Student: An aspartate on a helix of this bacterial anti-sigma factor antagonist has the antibody's heavy-chain loops gathered around it. What does the site around that residue want from an Fv binder?

The target is: MDLNLKKSGNAVIIYLAGRLDVHLSADIEKEINKLINTEPDSHFVLNLKDVEYMSSSGLRIFVSTMRILKEKKRKLVLCNMNSAVKKIFEVVELTDMFDIFNSEAEALEFLKNF

The starting design is: VH: QVQLQESGPGLVKPSETLSLTCTVSGFSVSDYKLHWVRQAPGKGLEWLGVISLDESAVYNTPFTSRLTISVDTSKNQFSLKLSSVTAADTAVYYCARLSRQALDHWGQGTLVTVSS VL: EIVLTQSPDFQSVTPKEKVTITCRASQSDLNSLHWYQQKPDQSPKLLIKHTSDLESGIPSRFSGSGSGTDFTLTINSLEAEDAATYYCQQSNFFRKTFGQGTKLEIK

Structure prediction before any mutation:
Amino acid sequence: MDLNLKKSGNAVIIYLAGRLDVHLSADIEKEINKLINTEPDSHFVLNLKDVEYMSSSGLRIFVSTMRILKEKKRKLVLCNMNSAVKKIFEVVELTDMFDIFNSEAEALEFLKNF
Amino acid sequence: QVQLQESGPGLVKPSETLSLTCTVSGFSVSDYKLHWVRQAPGKGLEWLGVISLDESAVYNTPFTSRLTISVDTSKNQFSLKLSSVTAADTAVYYCARLSRQALDHWGQGTLVTVSS
Amino acid sequence: EIVLTQSPDFQSVTPKEKVTITCRASQSDLNSLHWYQQKPDQSPKLLIKHTSDLESGIPSRFSGSGSGTDFTLTINSLEAEDAATYYCQQSNFFRKTFGQGTKLEIK
Repeated sequence: MDLNLKKSGNAVIIYLAGRLDVHLSADIEKEINKLINTEPDSHFVLNLKDVEYMSSSGLRIFVSTMRILKEKKRKLVLCNMNSAVKKIFEVVELTDMFDIFNSEAEALEFLKNF
Repeated sequence: QVQLQESGPGLVKPSETLSLTCTVSGFSVSDYKLHWVRQAPGKGLEWLGVISLDESAVYNTPFTSRLTISVDTSKNQFSLKLSSVTAADTAVYYCARLSRQALDHWGQGTLVTVSS
Repeated sequence: EIVLTQSPDFQSVTPKEKVTITCRASQSDLNSLHWYQQKPDQSPKLLIKHTSDLESGIPSRFSGSGSGTDFTLTINSLEAEDAATYYCQQSNFFRKTFGQGTKLEIK
């Protein structure tokens, strides 16, 4: 599949959408792993505005991607979560692990410091 | 047992740099986001900033030009440096641990007085 | 920036009575709201997290409620040891803001 992307400054913005179930999450993981290597100097923003649902498979990929980027001194940030996705992060106790923003603009402003 | 303890000079001269260390036990500084909060005498709590698991820091807006938060994982410590201090920086300084978006454990606090 | 305004600033209270402290947020887009107790010459102690979840070891006379911009801390039967200053705190994921505090004293 092709990711919906935008480059802005030192970041690549990835627009995820729909239900991040086991199947879609696997496809997203493949494309993100390619992107990590083809954009080696960029931080990643996951814009979740159009994400309706998050499974454990989707969460695993977010954690895995954050860990890979952290080893490379790059940041993964999240933005535009709806209330349902926020509750999922809170229930599984992952909210504190991520840098999360209400808007894409706030996420990009944060990344200017890195 | 989770513990945090602030240490550093109790007296700092105006225009100099205030430097504090928080020593933690019962957990690793690399596993939690860690915060500094201060309280001027008779006043409320003021959030200063946070250091994240990747050792990057975010500061409260008024302090972005003067404040540095850093971590030393080998000593299980994190620290605060506040430059160009004035009497307005006189406060009790607390270190605290973030868990589930709340500050669940705090140090005892250390009073820093800025006076000539 | 989200500003938290507590009410009242100060209250003199009688033991065994019900006490209500309010916290109003300037915006409704905060992620979480928490309550702390600070006794004289002590560090703050977490009482309630996520609006209504009591921290371990906190007496059940404390409760929290609210949504949107309006939040309440309630002490259902005040005890003398509850004389303290109470703070609400919002989290915008990484940034924190505290209310100005509400001081309770025993009559």

Tutor: That is target D96, with numbering running sequentially along each chain. Every structure here is computed, and every effect on binding is a judgment from the modelled interface, not a measurement. Each candidate is made from the best design so far, the template, and compared with it.

Student: Heavy-chain R100, in CDR-H3, forms a salt bridge with target E93 and a backbone hydrogen bond to D96. Would R100->K hurt how this binder sticks?

Tutor: No, it's predicted to have no real effect, so the template stays. Lysine keeps the backbone bond, while the salt bridge and a neighbouring bond from heavy-chain Q101 to target D96 disappear. That bridge seems dispensable here.

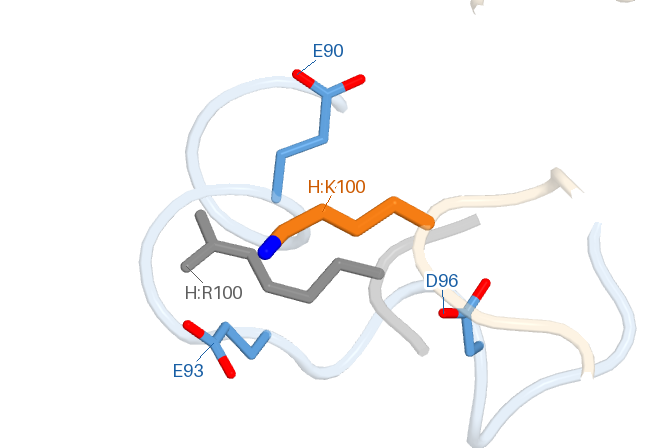
Heavy-chain R100->K near target E90, E93 and D96, with the old side chain gray, the new one orange and target residues blue. Each close-up shows one of several predicted models, with close polar atoms joined by dashes; only those that persist from model to model count as bonds in the text.

Student: Heavy-chain Q101 rests against target T95 and hydrogen-bonds to D96 through both backbone and side chain. What's the binding outcome of Q101->G?

Tutor: A predicted reduction, so glutamine stays. This candidate has no reliable pose to inspect, but glycine removes the side chain and may also loosen the loop.

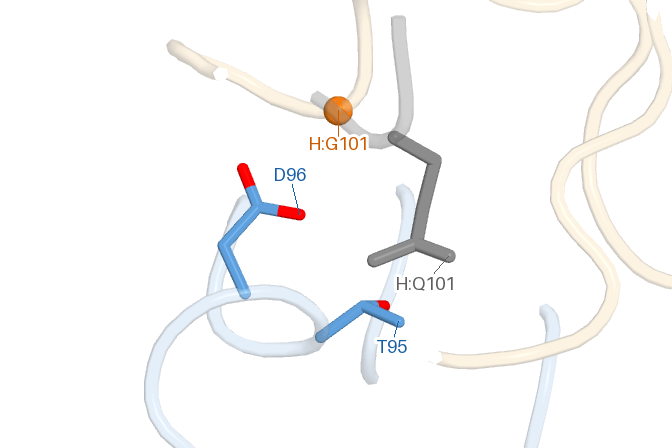
Heavy-chain Q101->G with target T95 and D96.

Student: Heavy-chain K33, in CDR-H1, pairs with target D99 and hydrogen-bonds to the backbone of D96 and F98. Does K33->S disrupt association?

Tutor: Yes, association is predicted to suffer, and lysine stays. The binder's placement becomes uncertain. Serine is uncharged and probably too short to replace bonds that this template seems to rely on.

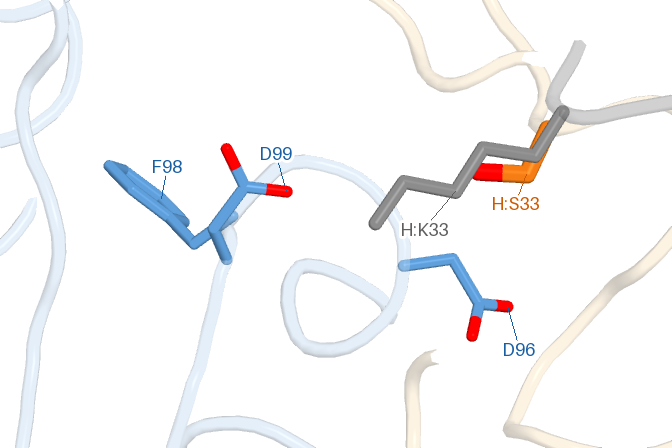
Heavy-chain K33->S with target D96, F98 and D99.

Student: Light-chain F93, in CDR-L3, lies against target M81, K86, T95 and I100. Would F93->S hurt binding?

Tutor: No, it's predicted to help a great deal, actually, and this becomes the template. Serine only grazes target E106, but contacts shift elsewhere. Light-chain N31 bonds to target N102, light-chain F94 reaches E109, and heavy-chain V58 reaches F114, while some CDR-H3 contacts with D96 go. The bulky ring may have been preventing a better overall fit.

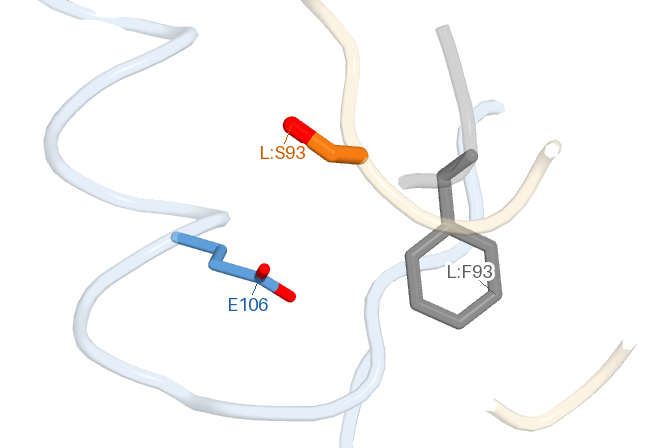
Light-chain F93->S near target E106, with the old binder laid onto the new pose.

Student: Heavy-chain D54, in CDR-H2, touches target K70 and forms a salt bridge with K75. What's the outcome of D54->A?

Tutor: A large reduction in predicted binding, so aspartate stays. No trustworthy pose emerges, but the likely cost is losing a negative charge beside those lysines.

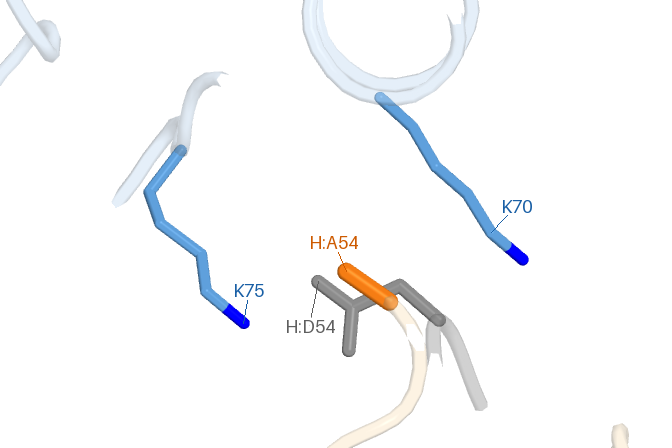
Heavy-chain D54->A with target K70 and K75.

Student: Light-chain F94 sits against target F101, E109 and F110. Does F94->Y disrupt association?

Tutor: No, modelled association is about the same, and the template is unchanged. Tyrosine touches the same residues, which suggests that the shared aromatic ring is what suits this patch.

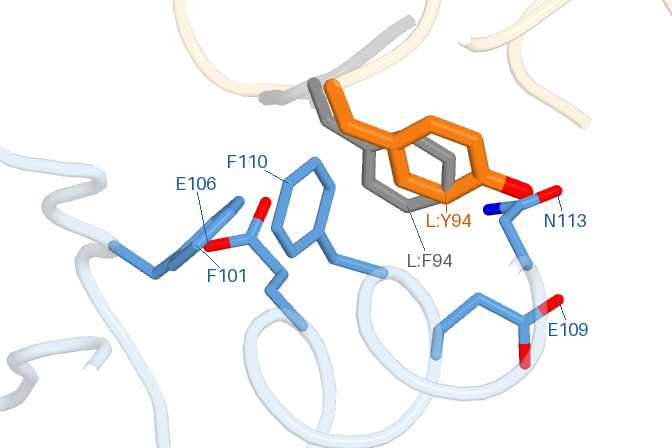
Light-chain F94->Y with target F101, E109 and F110.

Student: Back at heavy-chain D54, beside target K70 and K75, would D54->N hurt?

Tutor: Yes, it's predicted to hurt badly, and aspartate again stays. The pose is too uncertain to read. Asparagine keeps roughly the same size without the charge, so together with alanine it points to charge as the requirement.

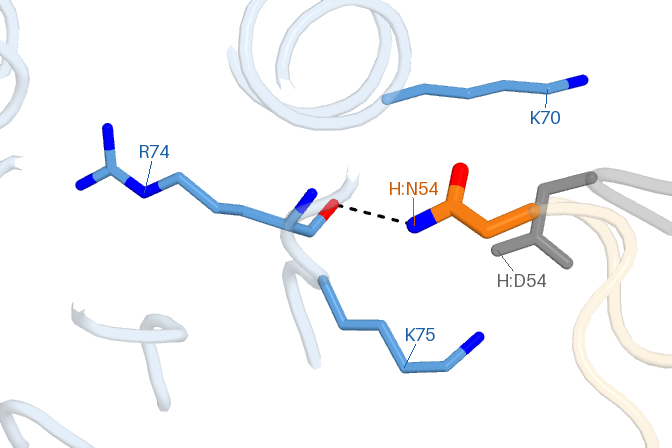
Heavy-chain D54->N with target K70, R74 and K75.

Student: Its neighbour, heavy-chain L53, only brushes target K70 and D96. What does L53->F do to binding?

Tutor: No meaningful shift is predicted, so leucine remains. The ring settles against target D96 and M97, but that added contact apparently brings little.

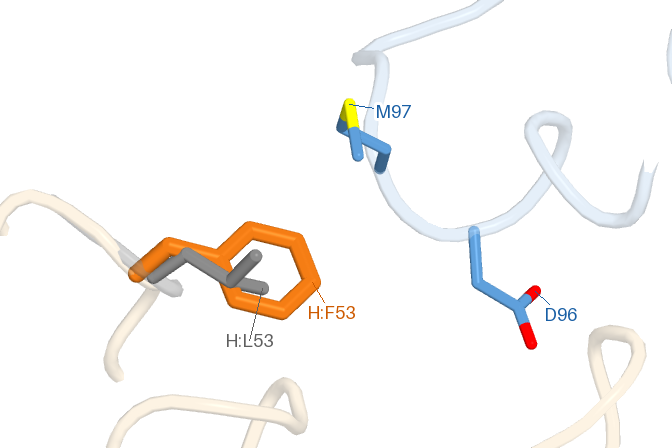
Heavy-chain L53->F with target D96 and M97.

Student: Heavy-chain V58, also in CDR-H2, nestles against target F110 and F114. Does V58->A disrupt association?

Tutor: Yes, computed association weakens, and valine stays. Alanine still touches target F110 but loses F114, and light-chain F94 loses its contact with E109. Valine's branched, nonpolar side chain probably fills the space by those rings better.

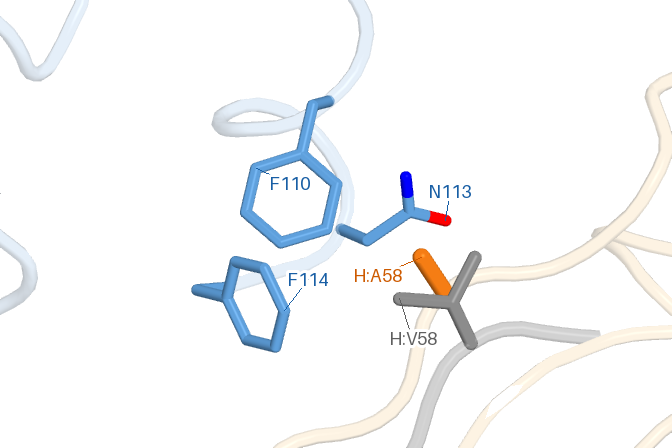
Heavy-chain V58->A with target F110, N113 and F114.

Student: Heavy-chain S99, in CDR-H3, makes only glancing contact with target D96. Would S99->R hurt how the binder sticks?

Tutor: No, it's expected to help, and the mutation joins the template. Arginine forms a salt bridge with target E93. Its length and positive charge plausibly let it reach an acidic spot that serine cannot.

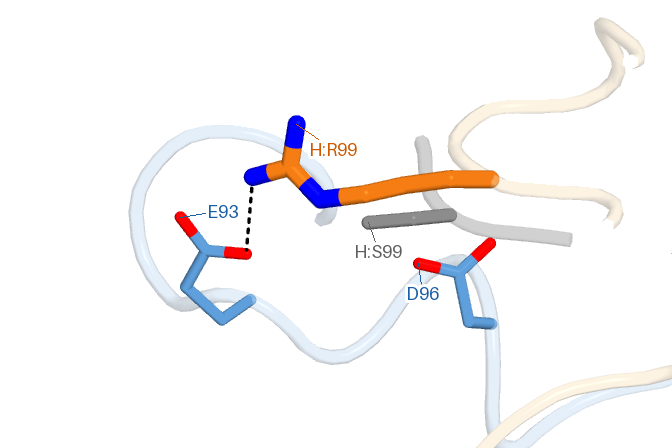
Heavy-chain S99->R with target E93 and D96.

Student: On this template, light-chain F94 still meets target F101, E109 and F110. What's the outcome of F94->Y now?

Tutor: Again no meaningful predicted shift, so phenylalanine stays. Tyrosine keeps the packing and adds a hydrogen bond to target N113, while light-chain D29 loses its backbone bond to N102. The gain and loss may offset each other.

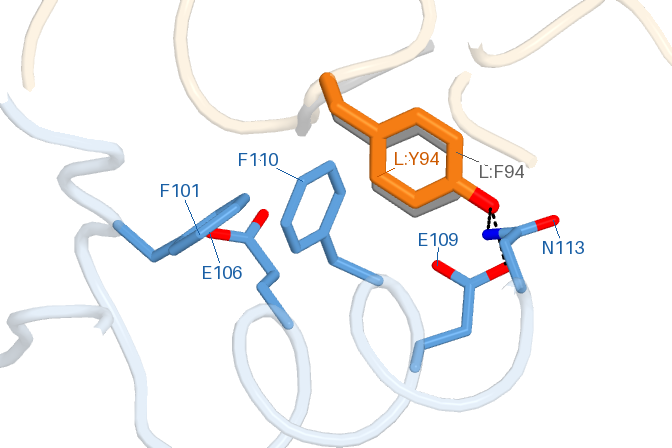
Light-chain F94->Y with target F101, E109, F110 and N113.

Student: Light-chain N92, in CDR-L3, touches target N102 and hydrogen-bonds to it. Does N92->S disrupt association?

Tutor: Yes, the prediction is weaker association, and asparagine is kept. Serine holds no consistent contact with the target, probably because it is too short to reach N102.

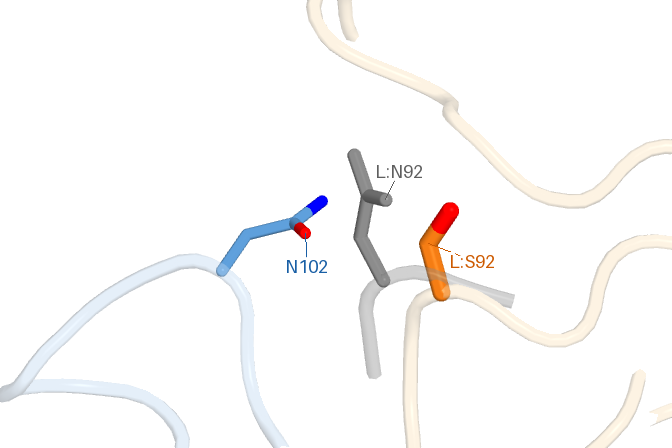
Light-chain N92->S with target N102.

Student: Heavy-chain Y32, in CDR-H1, leans on target D96. Would Y32->R hurt?

Tutor: Yes, it's predicted to hurt, so tyrosine stays. Arginine finds no stable partner on the target. Heavy-chain R100 also loses its bridge to target E93, and light-chain N92 its packing against N102. The ring probably provides a fit that a flexible positive side chain cannot, even beside an aspartate.

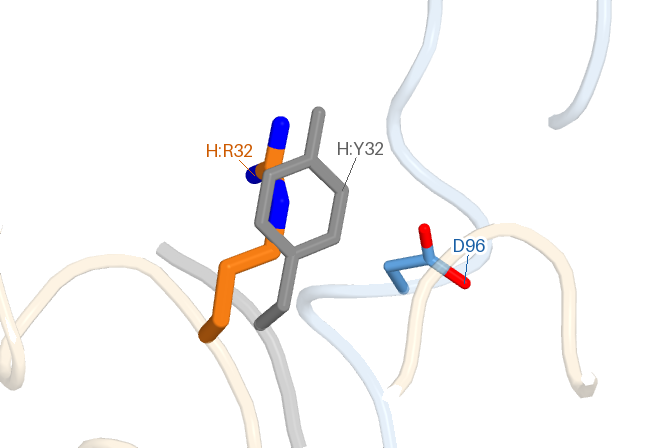
Heavy-chain Y32->R with target D96.

Student: Light-chain L30, in CDR-L1, has no lasting contact with the target. What's the binding outcome of L30->S?

Tutor: A predicted improvement, and it is carried forward. Serine tucks against target N102, light-chain S32 gains a hydrogen bond to that residue, and the backbone of light-chain F94 bonds to E106. Target N102 gives up its backbone bond from light-chain D29 and its packing with light-chain N92. The smaller, polar residue may let the loop settle better around it.

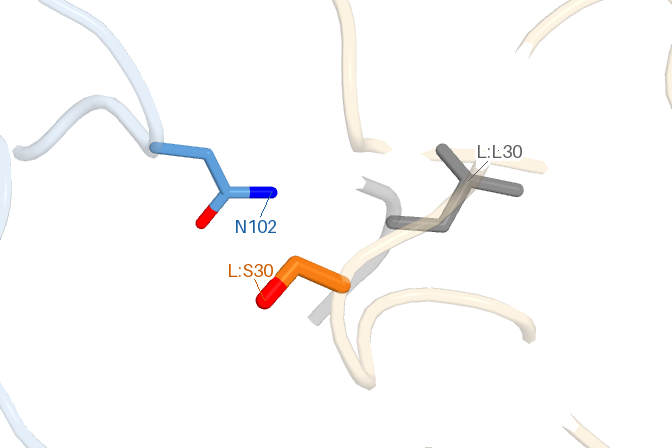
Light-chain L30->S with target N102.

Student: That leaves light-chain D29 without a regular partner on the target. Does D29->V disrupt association?

Tutor: No, association is predicted to improve, making this the template. Valine just skims target N102. Light-chain F94 gains contact with target N113, while light-chain S93 and F94 lose hydrogen bonds to E106. These contacts don't clearly explain the gain, though removing a negative charge near an acidic surface may help.

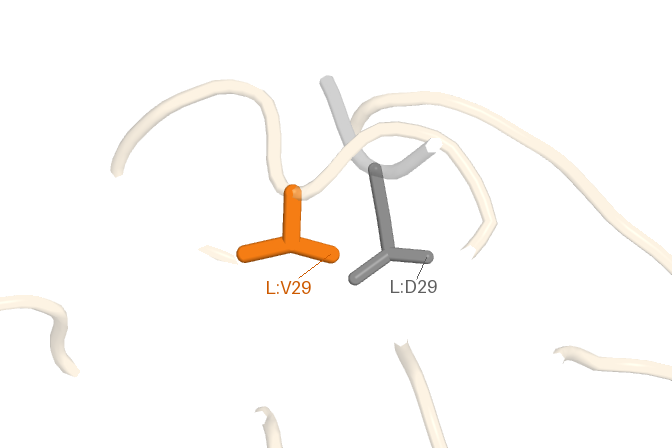
Light-chain D29->V, with no target residue close enough to be drawn.

Student: Heavy-chain K33 still pairs with target D99 and bonds to the backbone of D96 and F98. Would K33->S hurt on this template?

Tutor: No, likely no real effect on predicted binding, and the template keeps lysine. Serine makes no persistent target contact. Since the same mutation sets the starting design back, the intervening changes may have made the interface less dependent on this lysine.

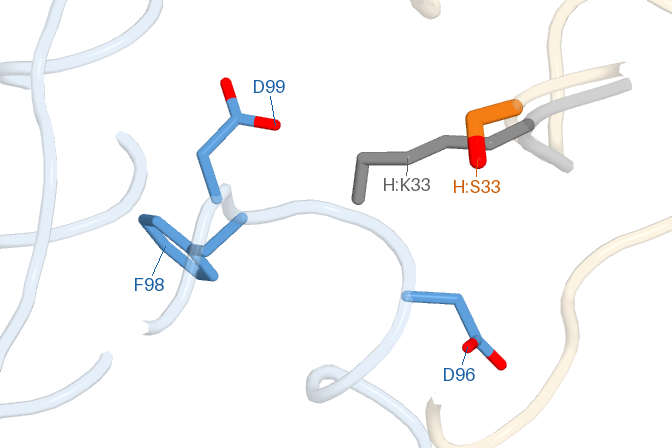
Heavy-chain K33->S with target D96, F98 and D99.

Student: Which candidate ranks best overall?

Tutor: The one combining heavy-chain S99->R with light-chain D29->V, L30->S and F93->S. Its predicted binding is far better than the starting design's, and its interface is modelled with confidence.

Its sequence is: VH: QVQLQESGPGLVKPSETLSLTCTVSGFSVSDYKLHWVRQAPGKGLEWLGVISLDESAVYNTPFTSRLTISVDTSKNQFSLKLSSVTAADTAVYYCARLRRQALDHWGQGTLVTVSS VL: EIVLTQSPDFQSVTPKEKVTITCRASQSVSNSLHWYQQKPDQSPKLLIKHTSDLESGIPSRFSGSGSGTDFTLTINSLEAEDAATYYCQQSNSFRKTFGQGTKLEIK

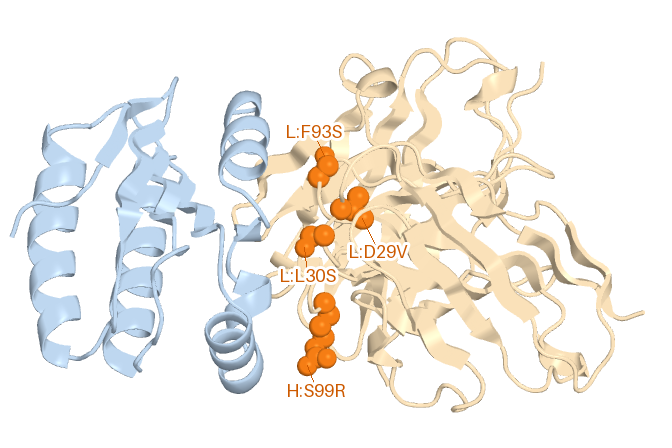
The whole final complex, with the target pale blue, the binder pale orange and side chains that differ from the start as orange spheres.

Student: So what does this target want from a binder?

Tutor: On the heavy chain, the predictions most strongly favor a negative charge at 54, facing target K70 and K75. They also favor valine's nonpolar bulk at 58 against target F110 and F114, tyrosine at 32 against D96, and glutamine over glycine at 101. Arginine is preferred to serine at 99, although its bridge to target E93 is not among the final design's contacts. Lysine at 33 complements target D99, but its value depends on the rest of the interface. Position 100 accepts arginine or lysine, with its backbone bonding to target D96.

On the light chain, they favor asparagine at 92 and serine at 30 near target N102, serine at 93, and valine over aspartate at 29. Phenylalanine and tyrosine serve about equally at 94, against target F101 and F110.

They argue against neutralizing heavy-chain D54, shortening heavy-chain V58 or light-chain N92, and placing a bulky phenylalanine at light-chain 93. They also caution against adding positive charge simply because an acidic residue is nearby, since arginine is predicted to help at heavy-chain 99 and to hurt at heavy-chain 32.